Researcher: How does a small binder hold on to a helical surface where greasy side chains lie among charged ones? That is the problem posed by this site on a four-helix bundle copper-binding protein from Bacteroidota.

The target sequence is: MKNISQEMQSCIDSCYSAVTASRVCLDQHMREPDMKQCHKLCLDTIAIATACAGMCAAKSDYVGQVSSVCAQVCRDCADECAKFDSEVCRECARTCRECADKCEAMAA

The starting design, a 68-residue minibinder, is: MTEYAEEILERYGAQFGINMKEFIKEVYKLKEENKGDDAIEKITEELAKKYSPELKPEIEIFVKTILS

Computed backbone of the complex, before any changes:
């Protein structure tokens, strides 16, 4: 992307990947009531990672703050998804952990 | 459909701007009009056209959840 560092582009890409993985996890597991916290965190991840990607792309003055929140939510989501024996949950955990790492790098 | 399932549907649908109370009514109305083995497919296609073709995968899950 023009005027976007490689590090920031990597963060943006990981945010979109976390959104996608969270949607897939919700789509497969939404009807499993024993996964209530997983559903909540996937919904939170979709909301914050979408905002984070957009603000990073725009070079917002608030990138540091939104990236910090996104990192925490994604890490919590990854930890929760890792509790379940599902290929989709494992992929969501992996993807959200990577997003958390990238967002932490963006947080000044 | 359980109260918990309806709560999750409402939250997830809201992320796409879908009023789930209305969506559920539309699903049941279309179910009365579509009795064959392909009812879920036909209902999903019609609602995806109404709301957004890009959301067809999510709409299919919503329809399946509502009619389960």
């Amino acid at each position: 992307m023009k005027n976007i560092s490689q590090e920031m582009q990597s963060c943006i890409d990981s945010c979109y990947s976390a959104v996608t993985a969270s949607r897939v996890c919700l789509d497969q597991h939404m009807r499993e009531p024993d996964m209530k916290q997983c559903h909540k965190l996937c919904l939170d991840t979709i909301a914050i990672a979408t905002a984070c990607a957009g603000m990073c792309a725009a070079k917002s003055d608030y990138v540091g703050q939104v990236s910090s929140v996104c990192a925490q939510v994604c890490r919590d989501c990854a930890d929760e998804c890792a509790k379940f024996d599902s290929e989709v949950c494992r992929e969501c955990a992996r993807t959200c952990r990577e997003c958390a790492d990238k967002c932490e790098a963006m947080a000044a | 459909m359980t109260e918990y399932a309806e709560e999750i549907l409402e939250r997830y649908g809201a992320q796409f701007g879908i009023n789930m109370k209305e969506f559920i009514k539309e699903v049941y109305k279309l179910k009365e009009e579509n009795k064959g083995d392909d009812a879920i497919e036909k209902i999903t296609e019609e609602l995806a056209k109404k709301y957004s073709p890009e959301l067809k995968p999510e709409i299919e899950i919503f329809v399946k959840t509502i009619l389960s």

Modeller: Covering nonpolar groups generally helps, while burying a charge without a partner is costly. All the structures and binding effects here come from computation, not measurement. The starting design has no reliable predicted pose. Each candidate is compared with the baseline, the best design so far.

Researcher: Would the binder swaps Q15A and E58I strengthen its grip on the target?

Modeller: No, the predicted grip weakens. They remove polar groups from the binder's first and fourth helices. Neither design docks convincingly, so contacts cannot explain the drop.

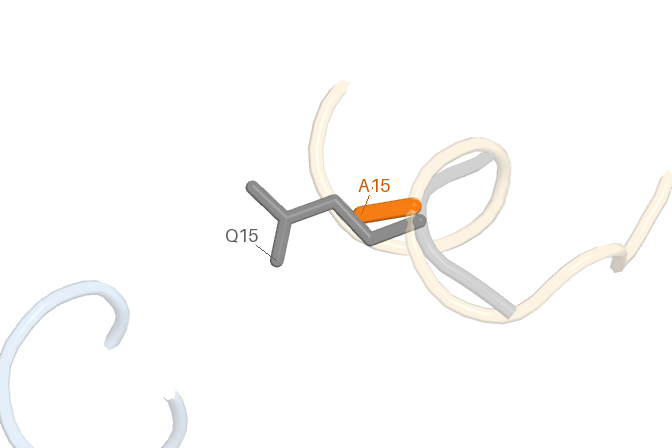
Q15A, with the old binder overlaid on the new pose and no target residue near enough to draw; close-ups show old side chains in gray, new ones in orange and target residues in blue. Only one of the repeated predictions is pictured each time, with dashes for its possible hydrogen bonds; the text goes by what most predictions agree on, which may be fewer bonds.

Researcher: Should Y4W with E58Y be avoided?

Modeller: Yes, predicted binding drops. This candidate puts larger aromatic side chains on the same two helices, again without a trustworthy pose to interpret. The starting design remains the baseline.

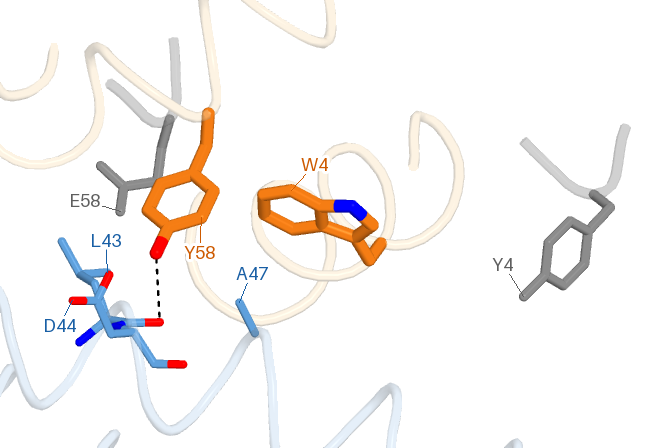
Y4W and E58Y, with the old binder overlaid on the new pose, beside target L43, D44 and A47.

Researcher: Is binding lower or higher after Y12W and F62M?

Modeller: Higher, in the prediction, and a definite pose emerges. W12, on the first helix, rests against the target's L26, M30, L43 and I46, while M62, on the fourth, makes no consistent contact. Tryptophan's broad ring plausibly suits that nonpolar patch, though the swaps come together and neither can claim the gain alone. Both enter the baseline.

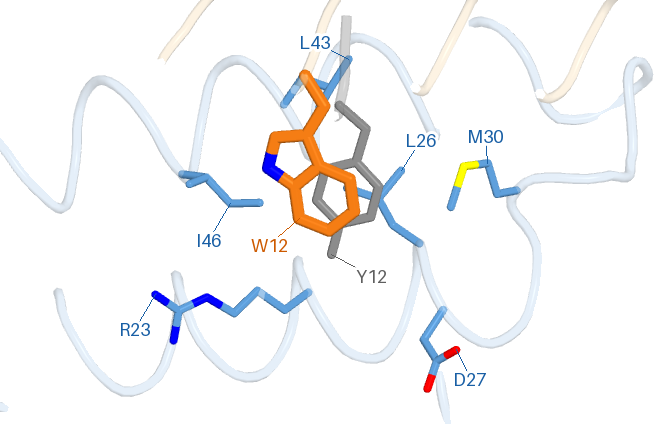
Y12W among target R23, L26, D27, M30, L43 and I46.

Researcher: Would E58D tighten the hold?

Modeller: Yes, predicted binding strengthens greatly. Both acids pack against the target's R23 and form a salt bridge with it, so that contact alone doesn't explain the gain. Elsewhere, binder Q15 now packs against target L43. Aspartate is one carbon shorter and may keep the charge pair while letting the binder seat better. D58 joins the baseline.

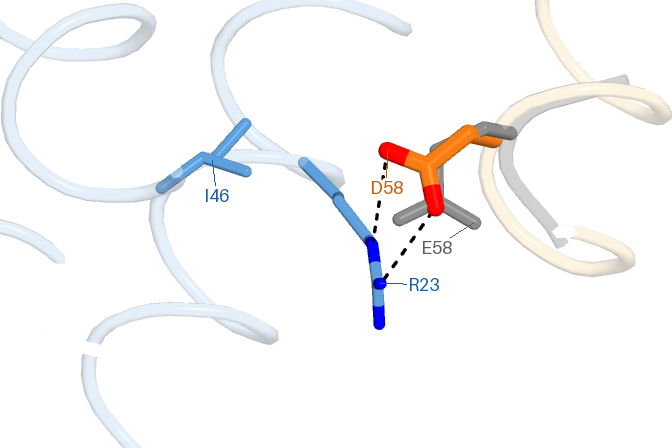
E58D beside target R23 and I46.

Researcher: Is D58T a swap to avoid?

Modeller: Yes, predicted binding falls sharply. Threonine is also short, but it has no charge to replace aspartate's salt bridge with target R23, and the pose becomes uncertain. I infer that this position needs the negative charge as well as the short reach.

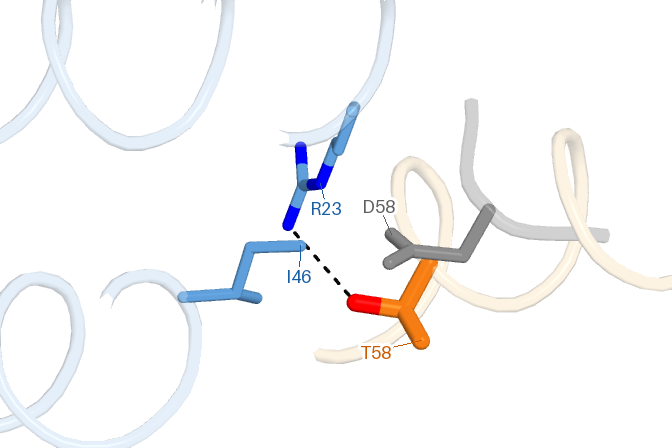
D58T beside target R23 and I46.

Researcher: Does binding go down or up with W12F and I61M?

Modeller: Far down, by prediction, with no dependable pose. In the baseline, W12 covers target L26, L43 and I46, and I61, on the fourth helix, lies against target R23 and D27. Phenylalanine offers less surface, and methionine is more flexible than isoleucine. Either could loosen the fit.

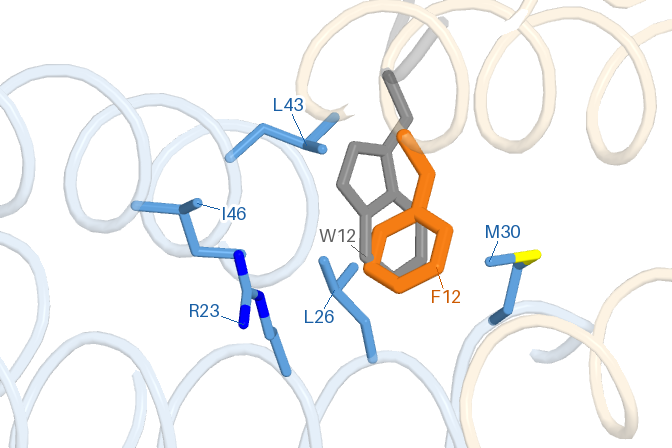
W12F among target R23, L26, M30, L43 and I46.

Researcher: Would R11E and E54Q improve the grip?

Modeller: No, predicted binding stays roughly where it is. Binder R11 packs against target L43 but sits near the like charge of target K36, whereas E11 forms a salt bridge with target K40. Position 54 only grazes target R23 either way. The better charge pairing may be offset by lost packing, or count for little if exposed to water. The baseline stands.

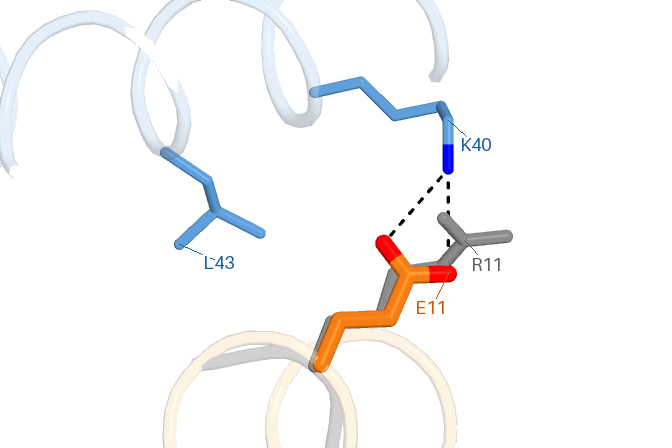
R11E beside target K40 and L43.

Researcher: Should we steer clear of P53S?

Modeller: Not necessarily; it is predicted to be neutral. Neither proline nor serine at this spot on the fourth helix keeps contact with the target, which probably explains the indifference. The baseline keeps its proline.

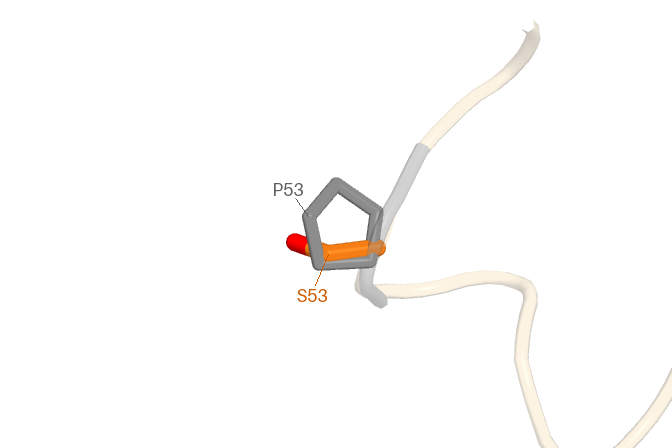
P53S, with no target residue near enough to draw.

Researcher: Is binding lower or higher after Q15N and T65Y?

Modeller: Much lower, as modelled. N15 keeps glutamine's hydrogen bond to the backbone of target L43 but loses the packing against that residue. On the fourth helix, T65 touches target M30 and makes a backbone hydrogen bond to target R31. Y65 packs against both and bonds to the backbone of target D27 instead. Binder Y4 also loses contact with target E32. The bulky ring may shift the binder, or the shorter amide may fit poorly.

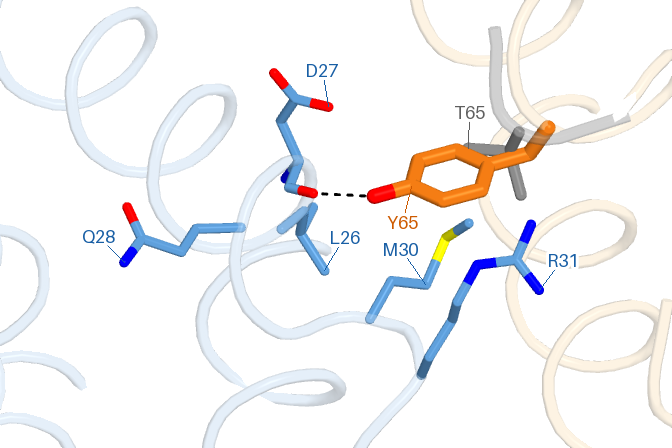
T65Y beside target L26, D27, Q28, M30 and R31.

Researcher: Would E7K and L9F strengthen the interaction?

Modeller: No, it is predicted to weaken greatly, and the pose is no longer reliable. Both lie on the first helix, where E7 forms a salt bridge with target K36 and L9 packs against target M30. Lysine could turn attraction into repulsion, and phenylalanine could crowd the methionine. This candidate can't separate the two.

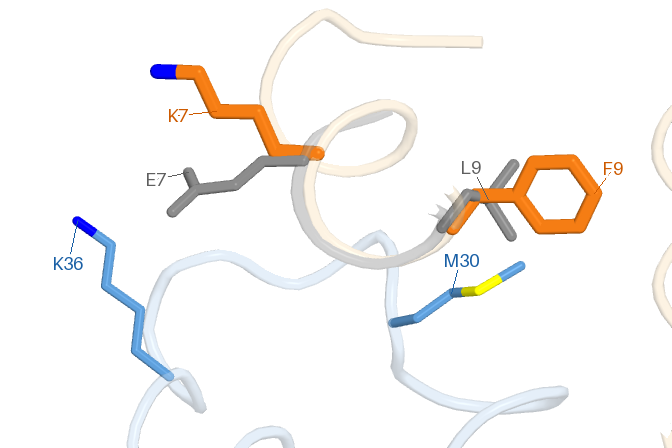
L9F and E7K with target M30 and K36.

Researcher: Should I61F be avoided?

Modeller: Yes, computed binding drops steeply, and no clear pose remains. This is a lone swap, so it shows that being hydrophobic isn't enough here. Isoleucine's compact, branched shape probably fits against target R23 and D27 in a way that a rigid ring cannot.

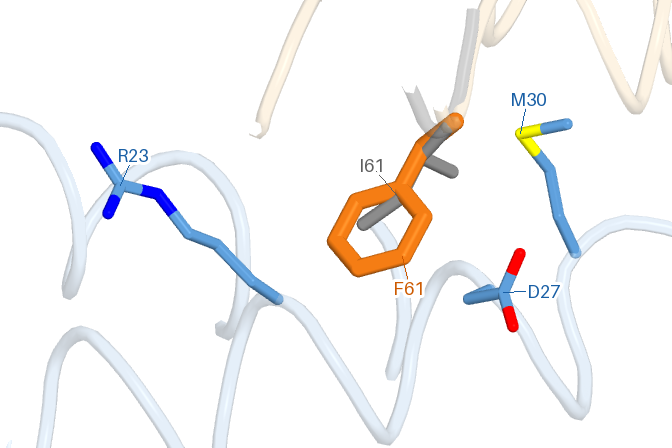
I61F beside target R23, D27 and M30.

Researcher: Where does binding go after D58H and K64Y, lower or higher?

Modeller: Far lower, the model predicts, with the docking uncertain. The swaps remove the charges behind two salt bridges on the fourth helix: D58 to target R23 and K64 to target D27. That agrees with D58T, but leaves open how much K64 matters by itself.

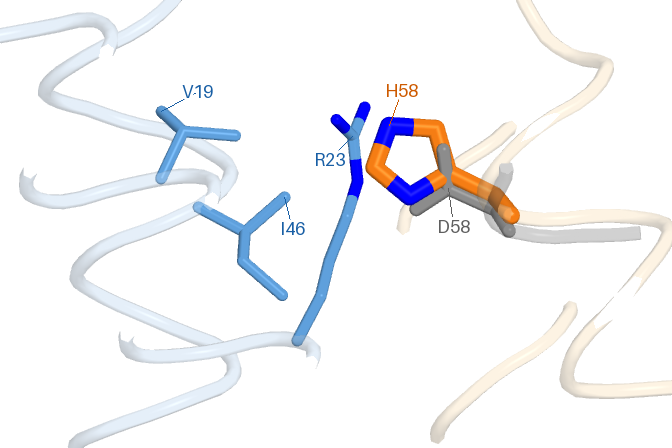
D58H, with the variant overlaid on the earlier design's pose, near target V19, R23 and I46.

Researcher: Would A5V and E6Y give a firmer grip?

Modeller: Yes, predicted binding strengthens. On the first helix, A5 only brushes target M30 and R31, while V5 packs against both. Position 6 has no lasting contact before or after. Binder I8 gains packing against target H39, although Y4 loses it against target E32 and R11 against target L43. Valine's two extra methyl groups may fill a gap, but an indirect contribution from Y6 is possible. Both swaps go into the baseline.

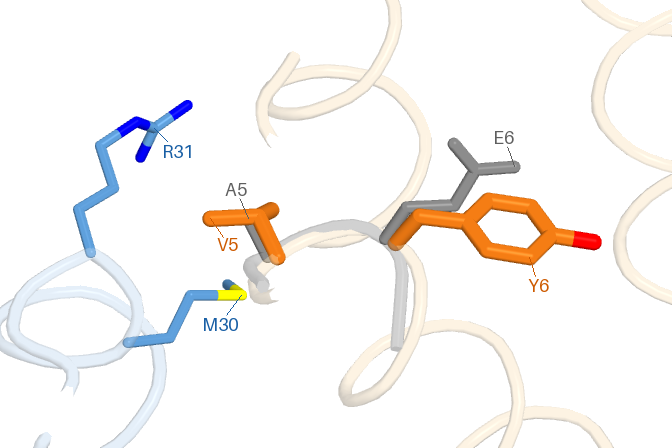
A5V and E6Y with target M30 and R31.

Researcher: Is the pair L9A and I61W best avoided?

Modeller: Yes, predicted binding plunges and the pose becomes doubtful. Alanine shortens the side chain that reaches target M30, while tryptophan adds bulk where isoleucine meets target R23 and D27. Crowding would fit the I61F result, though a gap left at position 9 may also hurt.

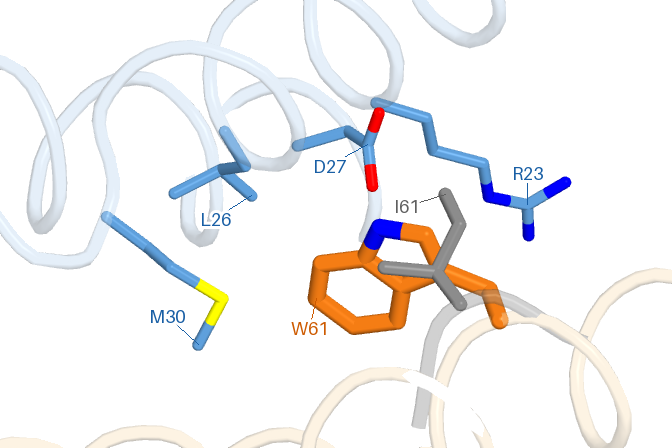
I61W beside target R23, L26, D27 and M30.

Researcher: Is binding lower or higher with R11Q and P57I?

Modeller: Lower, according to the prediction. R11 now only skims target K40 and L43, and Q11 skims just L43. On the fourth helix, both proline and isoleucine pack against target R23. Those small changes explain little, but binder Q15 loses its packing against L43, which may reflect a shift in seating.

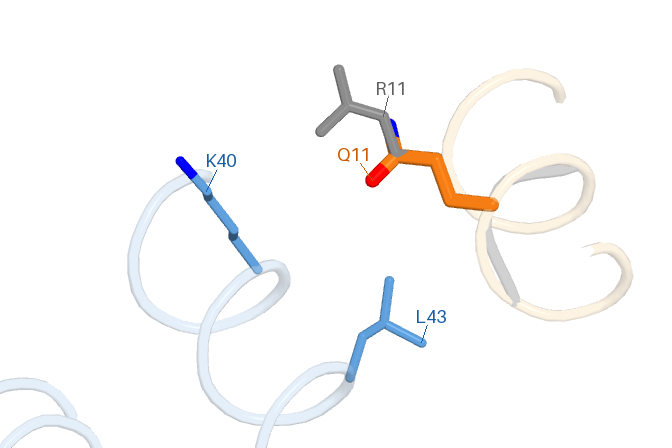
R11Q beside target K40 and L43.

Researcher: Would V5A and Q15R strengthen the binder's hold?

Modeller: No, the predicted hold is much weaker. A5 goes back to merely brushing target M30 and R31. R15 still packs against target L43, but trades the hydrogen bond to its backbone for a salt bridge with target D44. Binder Y4 gains contact with M30. The new contacts apparently don't make up for the lost packing, the lost hydrogen bond, or both.

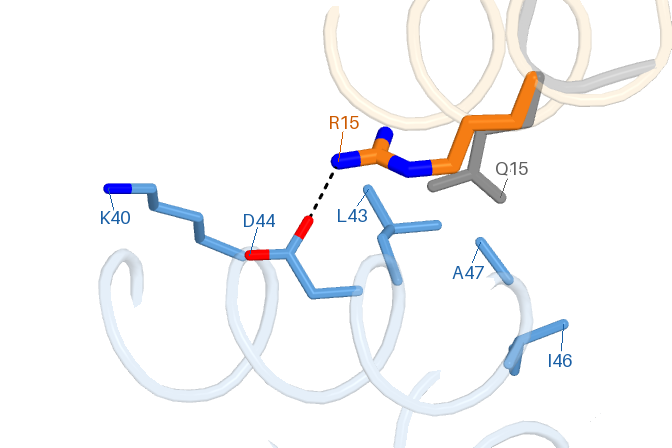
Q15R beside target K40, L43, D44, I46 and A47.

Researcher: Should R11Y with I61K be avoided?

Modeller: Yes, predicted binding drops heavily, leaving no credible pose. Tyrosine replaces an arginine that hardly touches target K40 and L43. Lysine might seem a partner for target D27, but it also brings positive charge toward target R23 and gives up isoleucine's shape. I suspect position 61, given I61F, though this pair doesn't prove it.

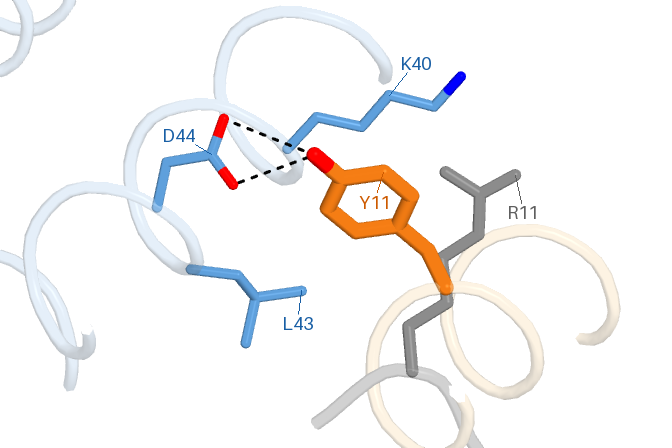
R11Y beside target K40, L43 and D44.

Researcher: Which design comes out best overall?

Modeller: The one carrying A5V, E6Y, Y12W, E58D and F62M. It has a confidently modelled interface and is predicted to bind far better than the start.

Its sequence is: MTEYVYEILERWGAQFGINMKEFIKEVYKLKEENKGDDAIEKITEELAKKYSPELKPDIEIMVKTILS

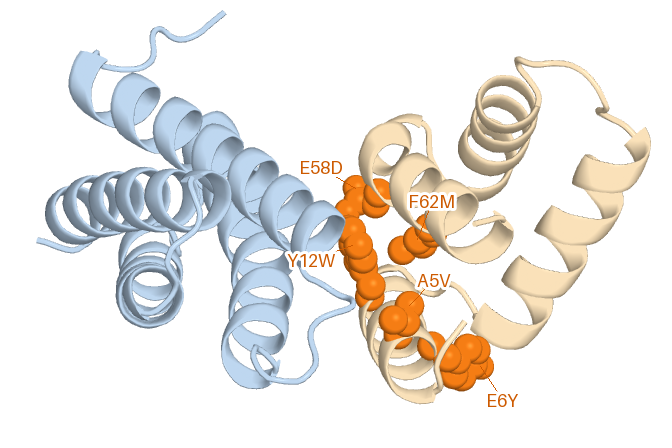
The final complex, with the target in pale blue, the binder in pale orange and the side chains that differ from the start as orange spheres.

Researcher: So what does this target want from a binder?

Modeller: The predictions favor well-fitted nonpolar packing bordered by polar partners. On the binder's first helix, that means a broad aromatic, W12, over target L26, L43 and I46, with the aliphatic V5, I8 and L9 around target M30. Binder Y4 packs against target P33, K36 and H39 and hydrogen-bonds to that histidine. Binder Q15 has the length to pack against L43 while bonding to its backbone.

On the fourth helix, the predictions favor a short acid, D58, paired with target R23, and a compact, branched I61 against target R23 and D27. Those two preferences have the clearest support, from single swaps. Binder P57 also touches R23, K64 pairs with D27 and T65 meets M30, while the terminal S68 hydrogen-bonds to target R31.

The predictions argue against removing the charge at binder position 58 or putting a ring at 61. Less certainly, since the swaps come in pairs, they discourage shrinking V5 or W12, replacing L9 or Q15, reversing the charge of E7 and enlarging T65. Candidates that add salt bridges at 11 or 15 show no predicted gain, so a new charge pair seems a poor reason to give up a contact that already fits.